# Mutations in a minibinder against an isochorismatase family protein

The target was an isochorismatase family protein from Alphaproteobacteria.

Target sequence: MALLDPGASCLLFIDFDETSPGITPEAPVVGAAHQEVLSKAVELSIPAFVSFMASKEHERSSSPLDRLIPKEARLQRSVINPWKDDRLRQTISEQRRHCLILAGGWPEGSLAQAALGALGEAYDVYVLFDLCNGLLDLQNSPVAARLMQAGVVPLTARQLILEWTDAAGTT

Starting binder sequence: GPYDLEELRADDAAEAFAVAIAVIFEFSEVDDPDSPEAREARAALRELLRVIERHRRRGEGRKAIESPQGRAIIRAAEELV

Predicted starting complex, target first:
């Protein structure tokens, strides 16, 4: 609700492997904005997690995002909805951070379901719309409308970094 | 070269991590691990590991270096070199 506090923030990247249903040739899986967010999180010691579904093709994916996340923070699941995975929910809860920042490669599927699930558990939920294919096109995205109506706060990666930087500079 | 690390501010560990993240991203897109591009990336990562170690010895950048994410970046770089 207020400006983001790095000390209360937790990042979760959902389904950014190239085999994810929401990934197309026109929408790169990961890029410069992901690098910038992750770099700032490392600087500020903000925990970051990845959630992904098991598949044989995922084992072949050498996503640079996965490589940059600690093995214990790589959370494999067998269900589409990340918030129906008990291990994921427990792991995120154990961070004791109430601001959950999400980005996902499958916005209408697993990303939206995680965001709505987390809202149901009293998290302050933020989604990086520029890291979720199609969500910046607010006029043509029922997913974006659904999320905002439910209480999800839209951000861009740049806005996130600016807010984190401001808060860190005042402490 | 494209990874002219001697000109980076050596007294800023966060900048070294940001460059390491970028190099690891670029390396993941290289098809041939023996290409000149792959060799340059590994050389850059070796220099970045030395910069990070220098900061560690000086007690600089502790939050980033000791964080799980910072340790993961260091391990990823060590595996690639």
């Amino acid at each position: 609700m207020a400006l983001l506090d790095p000390g209360a923030s937790c990042l979760l990247f959902i389904d950014f492997d190239e085999t994810s249903p929401g990934i197309t040739p026109e929408a790169p899986v990961v890029g410069a904005a992901h690098q910038e967010v992750l770099s700032k999180a490392v600087e500020l010691s903000i925990p970051a997690f990845v959630s992904f579904m098991a598949s044989k093709e995922h084992e072949r994916s050498s996503s640079p995002l996965d490589r940059l996340i600690p093995k214990e923070a790589r959370l494999q699941r067998s269900v589409i909805n990340p918030w129906k995975d008990d291990r994921l929910r427990q792991t995120i809860s154990e961070q004791r951070r109430h601001c959950l920042i999400l980005a996902g490669g499958w916005p209408e599927g697993s990303l939206a379901q995680a965001a709505l699930g987390a809202l149901g558990e009293a998290y302050d939920v933020y989604v990086l719309f520029d890291l979720c294919n199609g969500l910046l096109d607010l006029q043509n995205s029922p997913v974006a409308a659904r999320l905002m109506q439910a209480g999800v706060v839209p951000l861009t990666a740049r806005q996130l970094i600016l807010e984190w930087t401001d808060a860190a500079g005042t402490t | 070269g494209p990874y002219d690390l001697e000109e980076l501010r050596a007294d800023d560990a966060a900048e070294a991590f940001a460059v390491a993240i970028a190099v690891i991203f670029e390396f993941s897109e290289v098809d041939d691990p023996d290409s000149p591009e792959a060799r340059e990336a590994r050389a850059a990562l070796r220099e970045l590991l030395r910069v990070i170690e220098r900061h560690r010895r000086r007690g600089e950048g502790r939050k980033a270096i000791e964080s799980p994410q910072g340790r993961a970046i260091i391990r990823a770089a060590e595996e690639l070199v």

Every statement about binding rests on a prediction, with structures and outcomes alike computed rather than measured.

## F25→K and Q69→N

Together, the binder mutations F25→K in helix 2 and Q69→N in helix 5 were predicted to weaken binding greatly. F25 had rested against target V30, Q35, P64 and L68, while Q69 had hydrogen-bonded to the backbone of target I46. The variant could not be placed reliably on the target. Either a charge in a largely nonpolar patch or an amide with shorter reach could have been responsible. The starting design remained the running best.

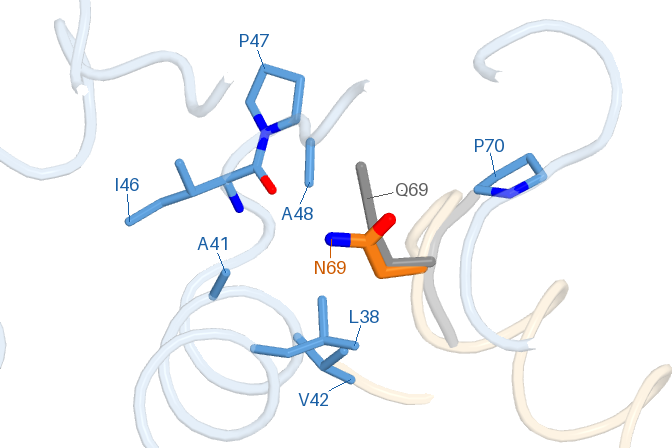
Q69→N laid onto the earlier pose near target V42, I46 and P70, with the old side chain gray, the new one orange and target residues blue. These views use one predicted model apiece and draw its polar contacts as dashes; the description keeps to bonds found in a majority of the models.

## A22→R and K63→R

Pairing A22→R in helix 2 with K63→R in helix 4 was predicted to strengthen binding, and both were carried forward. Position 22 only grazed target Q35 before and after. R63 kept the lysine's backbone hydrogen bond to target S45 and added packing against L44 and S45. This suggested a role for the broad guanidinium group at 63, although the pairing left the credit unassigned.

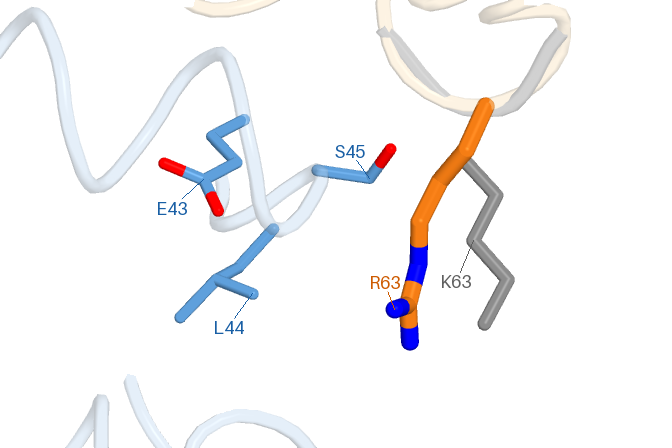
K63→R beside target E43, L44 and S45.

## A72→S

A72→S, in helix 5, was predicted to weaken binding sharply and was dropped. Serine preserved the alanine's contact with target P70 and added a hydrogen bond to the backbone of I69, while binder I21 lost touch with target L38. A hydroxyl must shed water to enter an interface, and the new bond may not have repaid that cost.

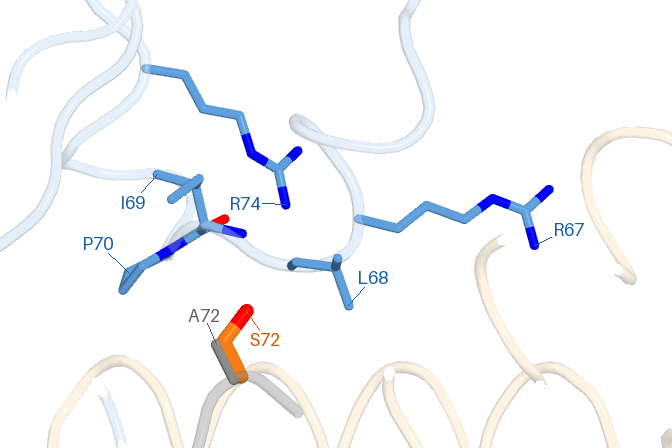
A72→S near target I69 and P70.

## A14→D and F27→L

The helix 2 mutations A14→D and F27→L weakened predicted binding, and neither was kept. A14 had lain against target E43 and F27 had skimmed target R67, but neither replacement held a consistent contact. Nearby packing also shifted: binder I21 traded target Q35 and L38 for V42, which binder F17 lost. Repulsion between aspartate and E43 was a plausible cause, though inseparable here from the loss of the ring at 27.

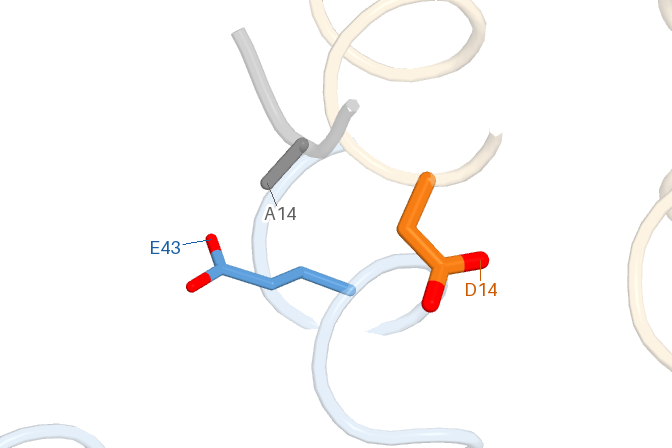
A14→D opposite target E43.

## F25→K

On its own, F25→K was predicted to weaken binding severely, leaving the running best unchanged. The ring had covered target V30, Q35 and P64, and with lysine no dependable binding arrangement emerged. This mutation thus sufficed for a large loss without Q69→N, probably because the patch offered little compensation for burying a charge.

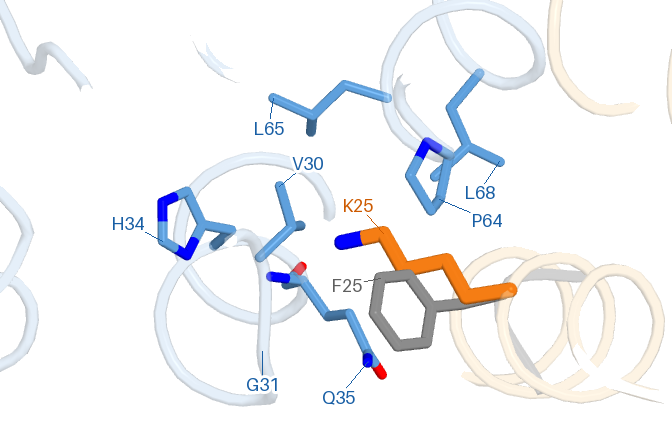
F25→K laid onto the earlier pose among target V30, Q35, P64 and L68.

## I21→K

A large weakening was predicted for I21→K in helix 2, and the variant was discarded. Isoleucine had nestled among target Q35, L38, S39 and L68, whereas the lysine variant had no well-defined position on the target. A branched hydrocarbon suits a site between leucines, where an ammonium group would likely be deprived of water.

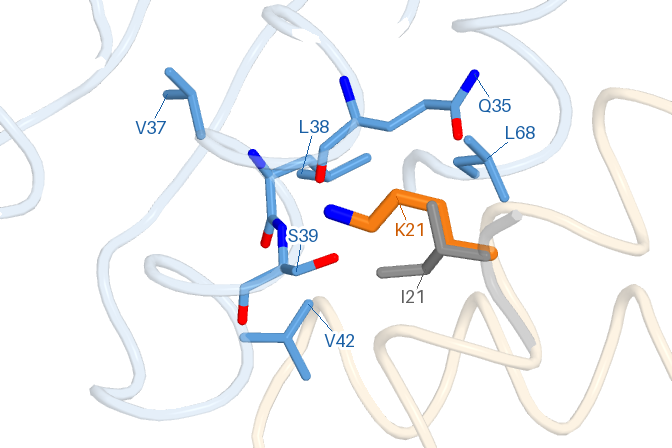
I21→K laid onto the earlier pose among target Q35, L38, S39 and L68.

## R63→H

R63→H was predicted to weaken binding, so arginine stayed. Histidine retained the backbone hydrogen bond to target S45 but gave up the packing against L44 and S45. Since lysine had also lacked that packing, arginine's combination of a long reach and a flat end appeared to matter.

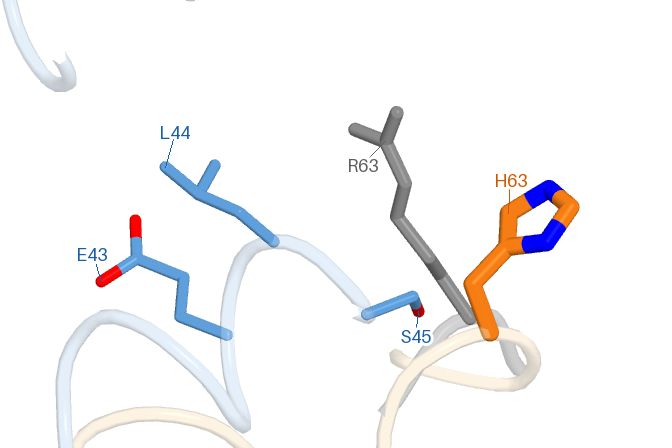
R63→H beside target E43, L44 and S45.

## A14→D and A18→S

Combining A14→D with A18→S in helix 2 weakened computed binding, and the pair was set aside. D14 stayed against target E43, as alanine had, which brought like charges together. S18 turned a glancing contact with target S39 into a hydrogen bond, and binder I21 lost target L38. Both variants containing D14 had now fared worse, consistent with repulsion, although neither isolated it.

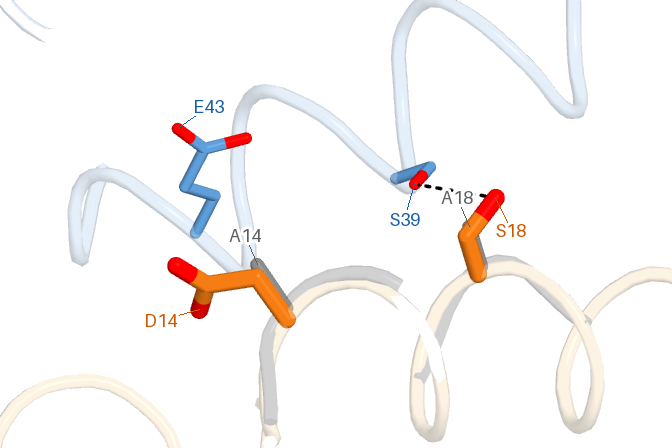
A14→D and A18→S with target S39 and E43.

## F17→M

With F17→M in helix 2, binding was predicted to weaken, and phenylalanine was retained. Its ring had leaned on target V42, which methionine scarcely reached. Binder A64 also lost V42 and binder I24 lost target R67, although binder P68 gained target P70. The rigid ring may have supported the surrounding packing better than a flexible chain could.

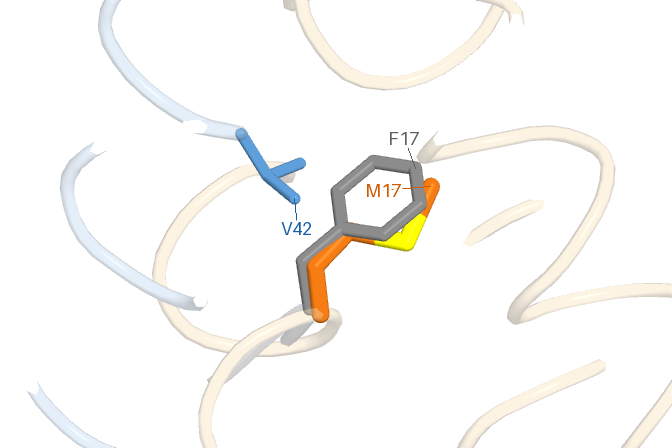
F17→M next to target V42.

## L80→S

The helix 5 mutation L80→S was predicted to weaken binding and was not adopted. Leucine had lain along target R67, and serine hydrogen-bonded to it instead. Binder A72 and A76 gained contacts, while I24, R63 and A64 lost some. Arginine has a hydrocarbon stem as well as a charged tip, and covering it may have been worth more than an exposed hydrogen bond.

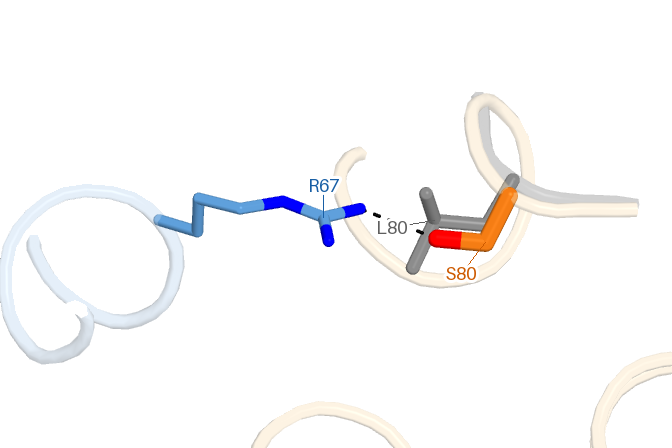
L80→S next to target R67.

## A64→I

A64→I, in helix 4, was predicted to strengthen binding and joined R22 and R63 in the running best. Alanine had sat against target V42, whereas isoleucine only brushed V42 and E43. Binder I21 gained V42 but lost target L38, binder F17 lost V42, and binder R63 lost its backbone hydrogen bond to target S45. These contacts did not explain the improvement.

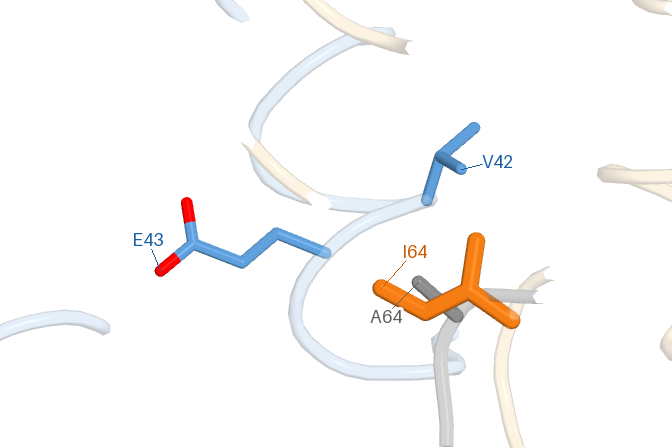
A64→I near target V42 and E43.

## I73→W

Predicted binding weakened drastically with I73→W in helix 5, so isoleucine remained. It had bridged target V42 and L68, and the tryptophan variant yielded no trustworthy model of the complex. Both side chains are hydrophobic, which pointed to shape: the indole was probably too large for the space.

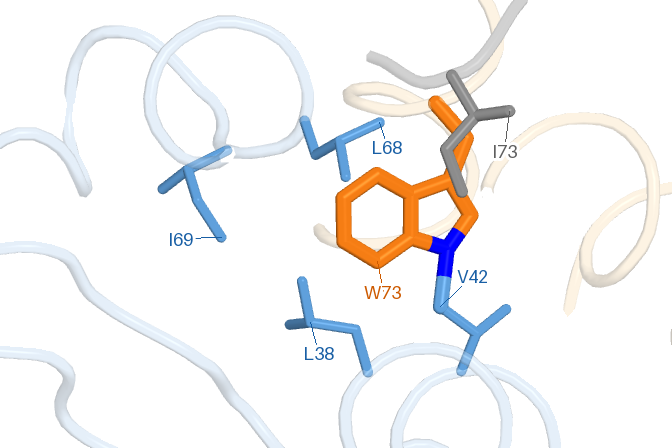
I73→W laid onto the earlier pose among target L38, V42, L68 and I69.

## I64→F

I64→F was predicted to weaken binding greatly and was rejected. The ring met target V42 more fully than isoleucine had, but no longer brushed E43. Elsewhere, binder F25 gained target L65 and binder I73 lost target L68. The ring may have shifted how the helices sat, making closer local contact at the expense of the overall fit.

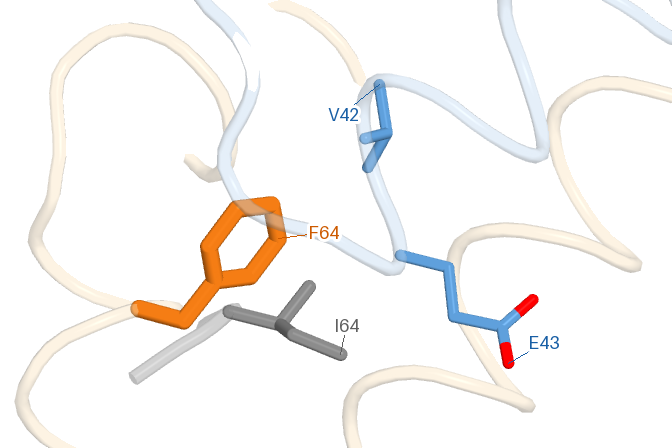
I64→F near target V42 and E43.

## R22→H and I64→Y

The variant carrying R22→H and I64→Y was predicted to bind more weakly, and the running best stood. H22 kept the arginine's contact with target Q35 and added a hydrogen bond to it. Y64 replaced the light touch of isoleucine with packing against target E43 and a hydrogen bond to its backbone. A poor fit for aromatic rings at 64 would agree with the phenylalanine result, but histidine's share was unknown.

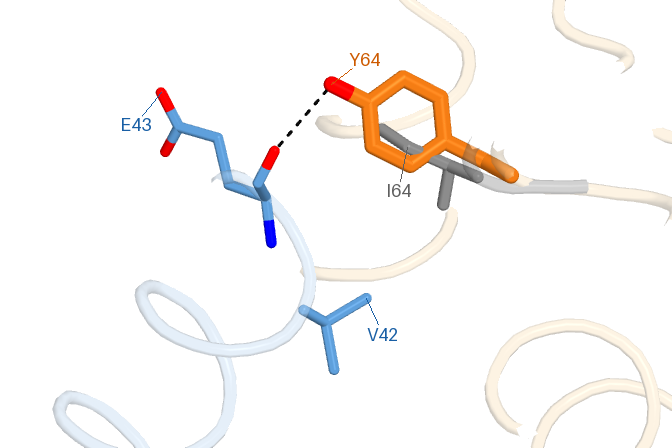
I64→Y near target V42 and E43.

## A72→Y

For A72→Y, the prediction was much weaker binding, and alanine was kept. Where alanine had met only target P70, tyrosine spread over R67, L68, I69 and P70 and hydrogen-bonded to R74. Binder S28 also gained target R67. The added contacts did not account for the loss, but the serine and tyrosine results together suggested a need for a side chain both small and nonpolar.

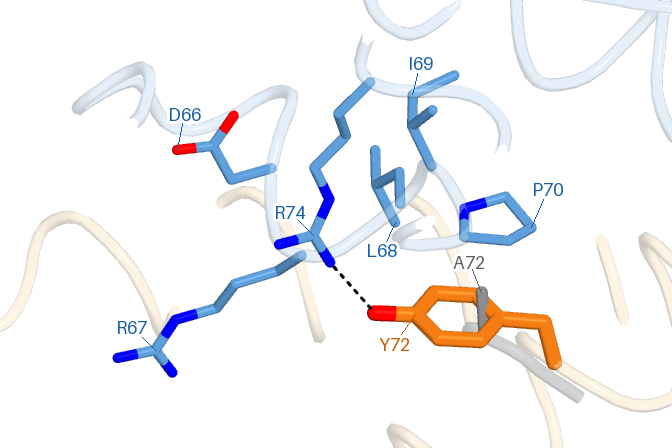
A72→Y among target R67, L68, I69, P70 and R74.

## F25→L

F25→L left predicted binding about the same, and the running best kept phenylalanine. Leucine held on to target V30, Q35, P64 and L68 but did not reach H34. Binder I21 exchanged target V42 for L38, and binder I73 lost target L68. Set beside the lysine result, this implied that hydrophobic bulk mattered more than aromaticity at position 25.

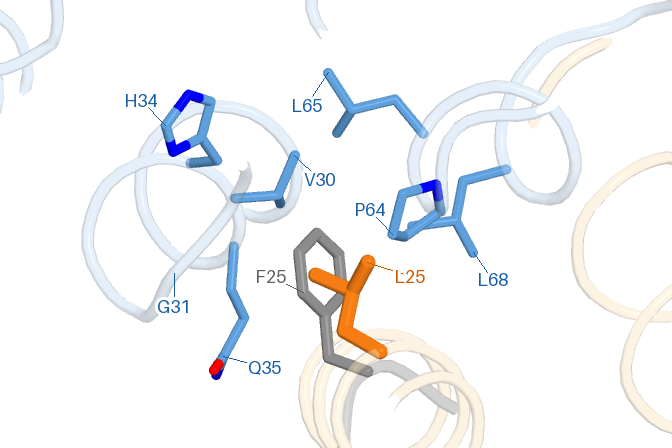
F25→L among target V30, H34, Q35, P64 and L68.

## R22→I

R22→I weakened modelled binding and was not carried forward. In the running best, arginine lay against target Q35; isoleucine hardly reached it, and binder I73 lost target L68. A long, polar side chain may have suited the glutamine better than a short, branched hydrocarbon.

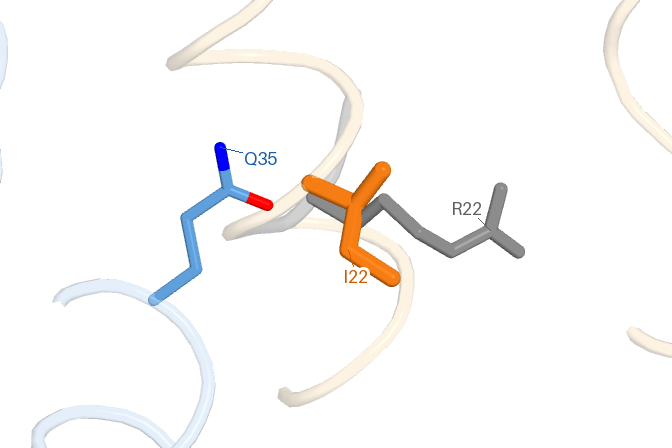
R22→I beside target Q35.

## A76→L

A76→L, in helix 5, was predicted to strengthen binding, and the variant became the running best. Leucine kept the alanine's contact with target R67 and extended to L68. Binder F25 gained target L65, while binder I21 lost target V42. The larger side chain probably filled spare room beside L68, enlarging a hydrophobic cluster that already included binder I21, F25 and I73.

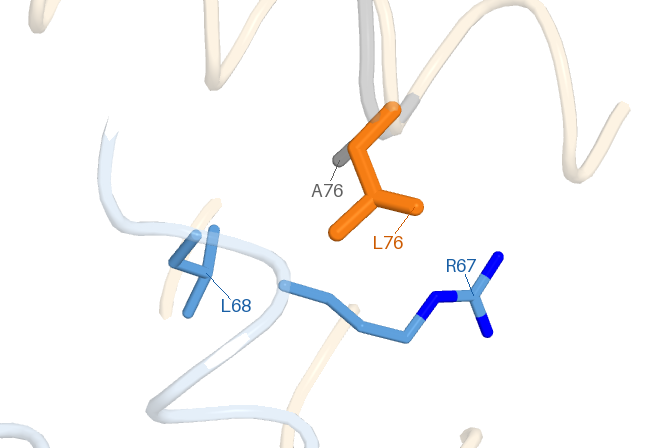
A76→L beside target R67 and L68.

## The final design

The best design overall carried A22→R, K63→R, A64→I and A76→L. It was predicted to bind far more strongly than the starting design, and its interface was modelled with confidence.

Final binder sequence: GPYDLEELRADDAAEAFAVAIRVIFEFSEVDDPDSPEAREARAALRELLRVIERHRRRGEGRRIIESPQGRAIIRLAEELV

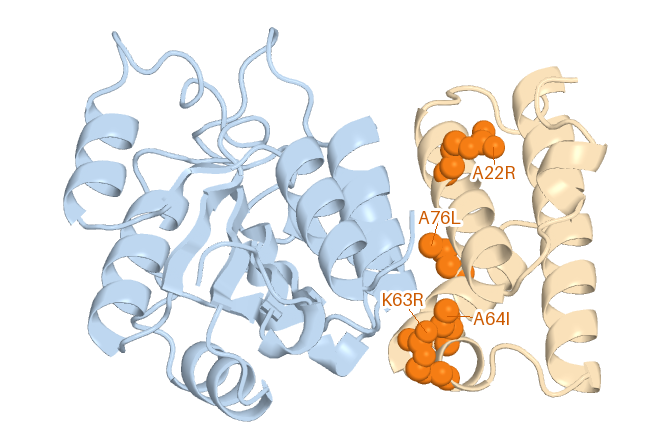
The whole final complex, with the target pale blue, the binder pale orange and the side chains that differ from the start as orange spheres.

## What the predictions favored

The predictions favored a hydrophobic core gathered around target L68, supplied by binder I21, I24 and F25 in helix 2 and I73 and L76 in helix 5. Each position had its own tolerance for size. Leucine served about as well as phenylalanine at 25 and better than alanine at 76, whereas isoleucine was preferred at 73 and alanine at 72, opposite target P70. Isoleucine did best at 64 and phenylalanine outperformed methionine at 17, although neither made firm target contact in the final model.

Around that core, the favored design used long polar side chains. Binder R22 lay against target Q35, and binder R63 hydrogen-bonded to target S45 and the backbone of E43. Binder Q69 bonded to the backbone of target L68 and binder E79 formed a salt bridge with target R67, though neither was tested on its own.

The predictions disfavored lysine at 21 or 25, aromatic rings at 64, 72 or 73, serine at 72 or 80 and, less certainly, an acid at 14 facing target E43. Added hydrogen bonds repeatedly accompanied weaker predicted binding, so on this surface they appeared to be a poor substitute for well-fitted nonpolar packing.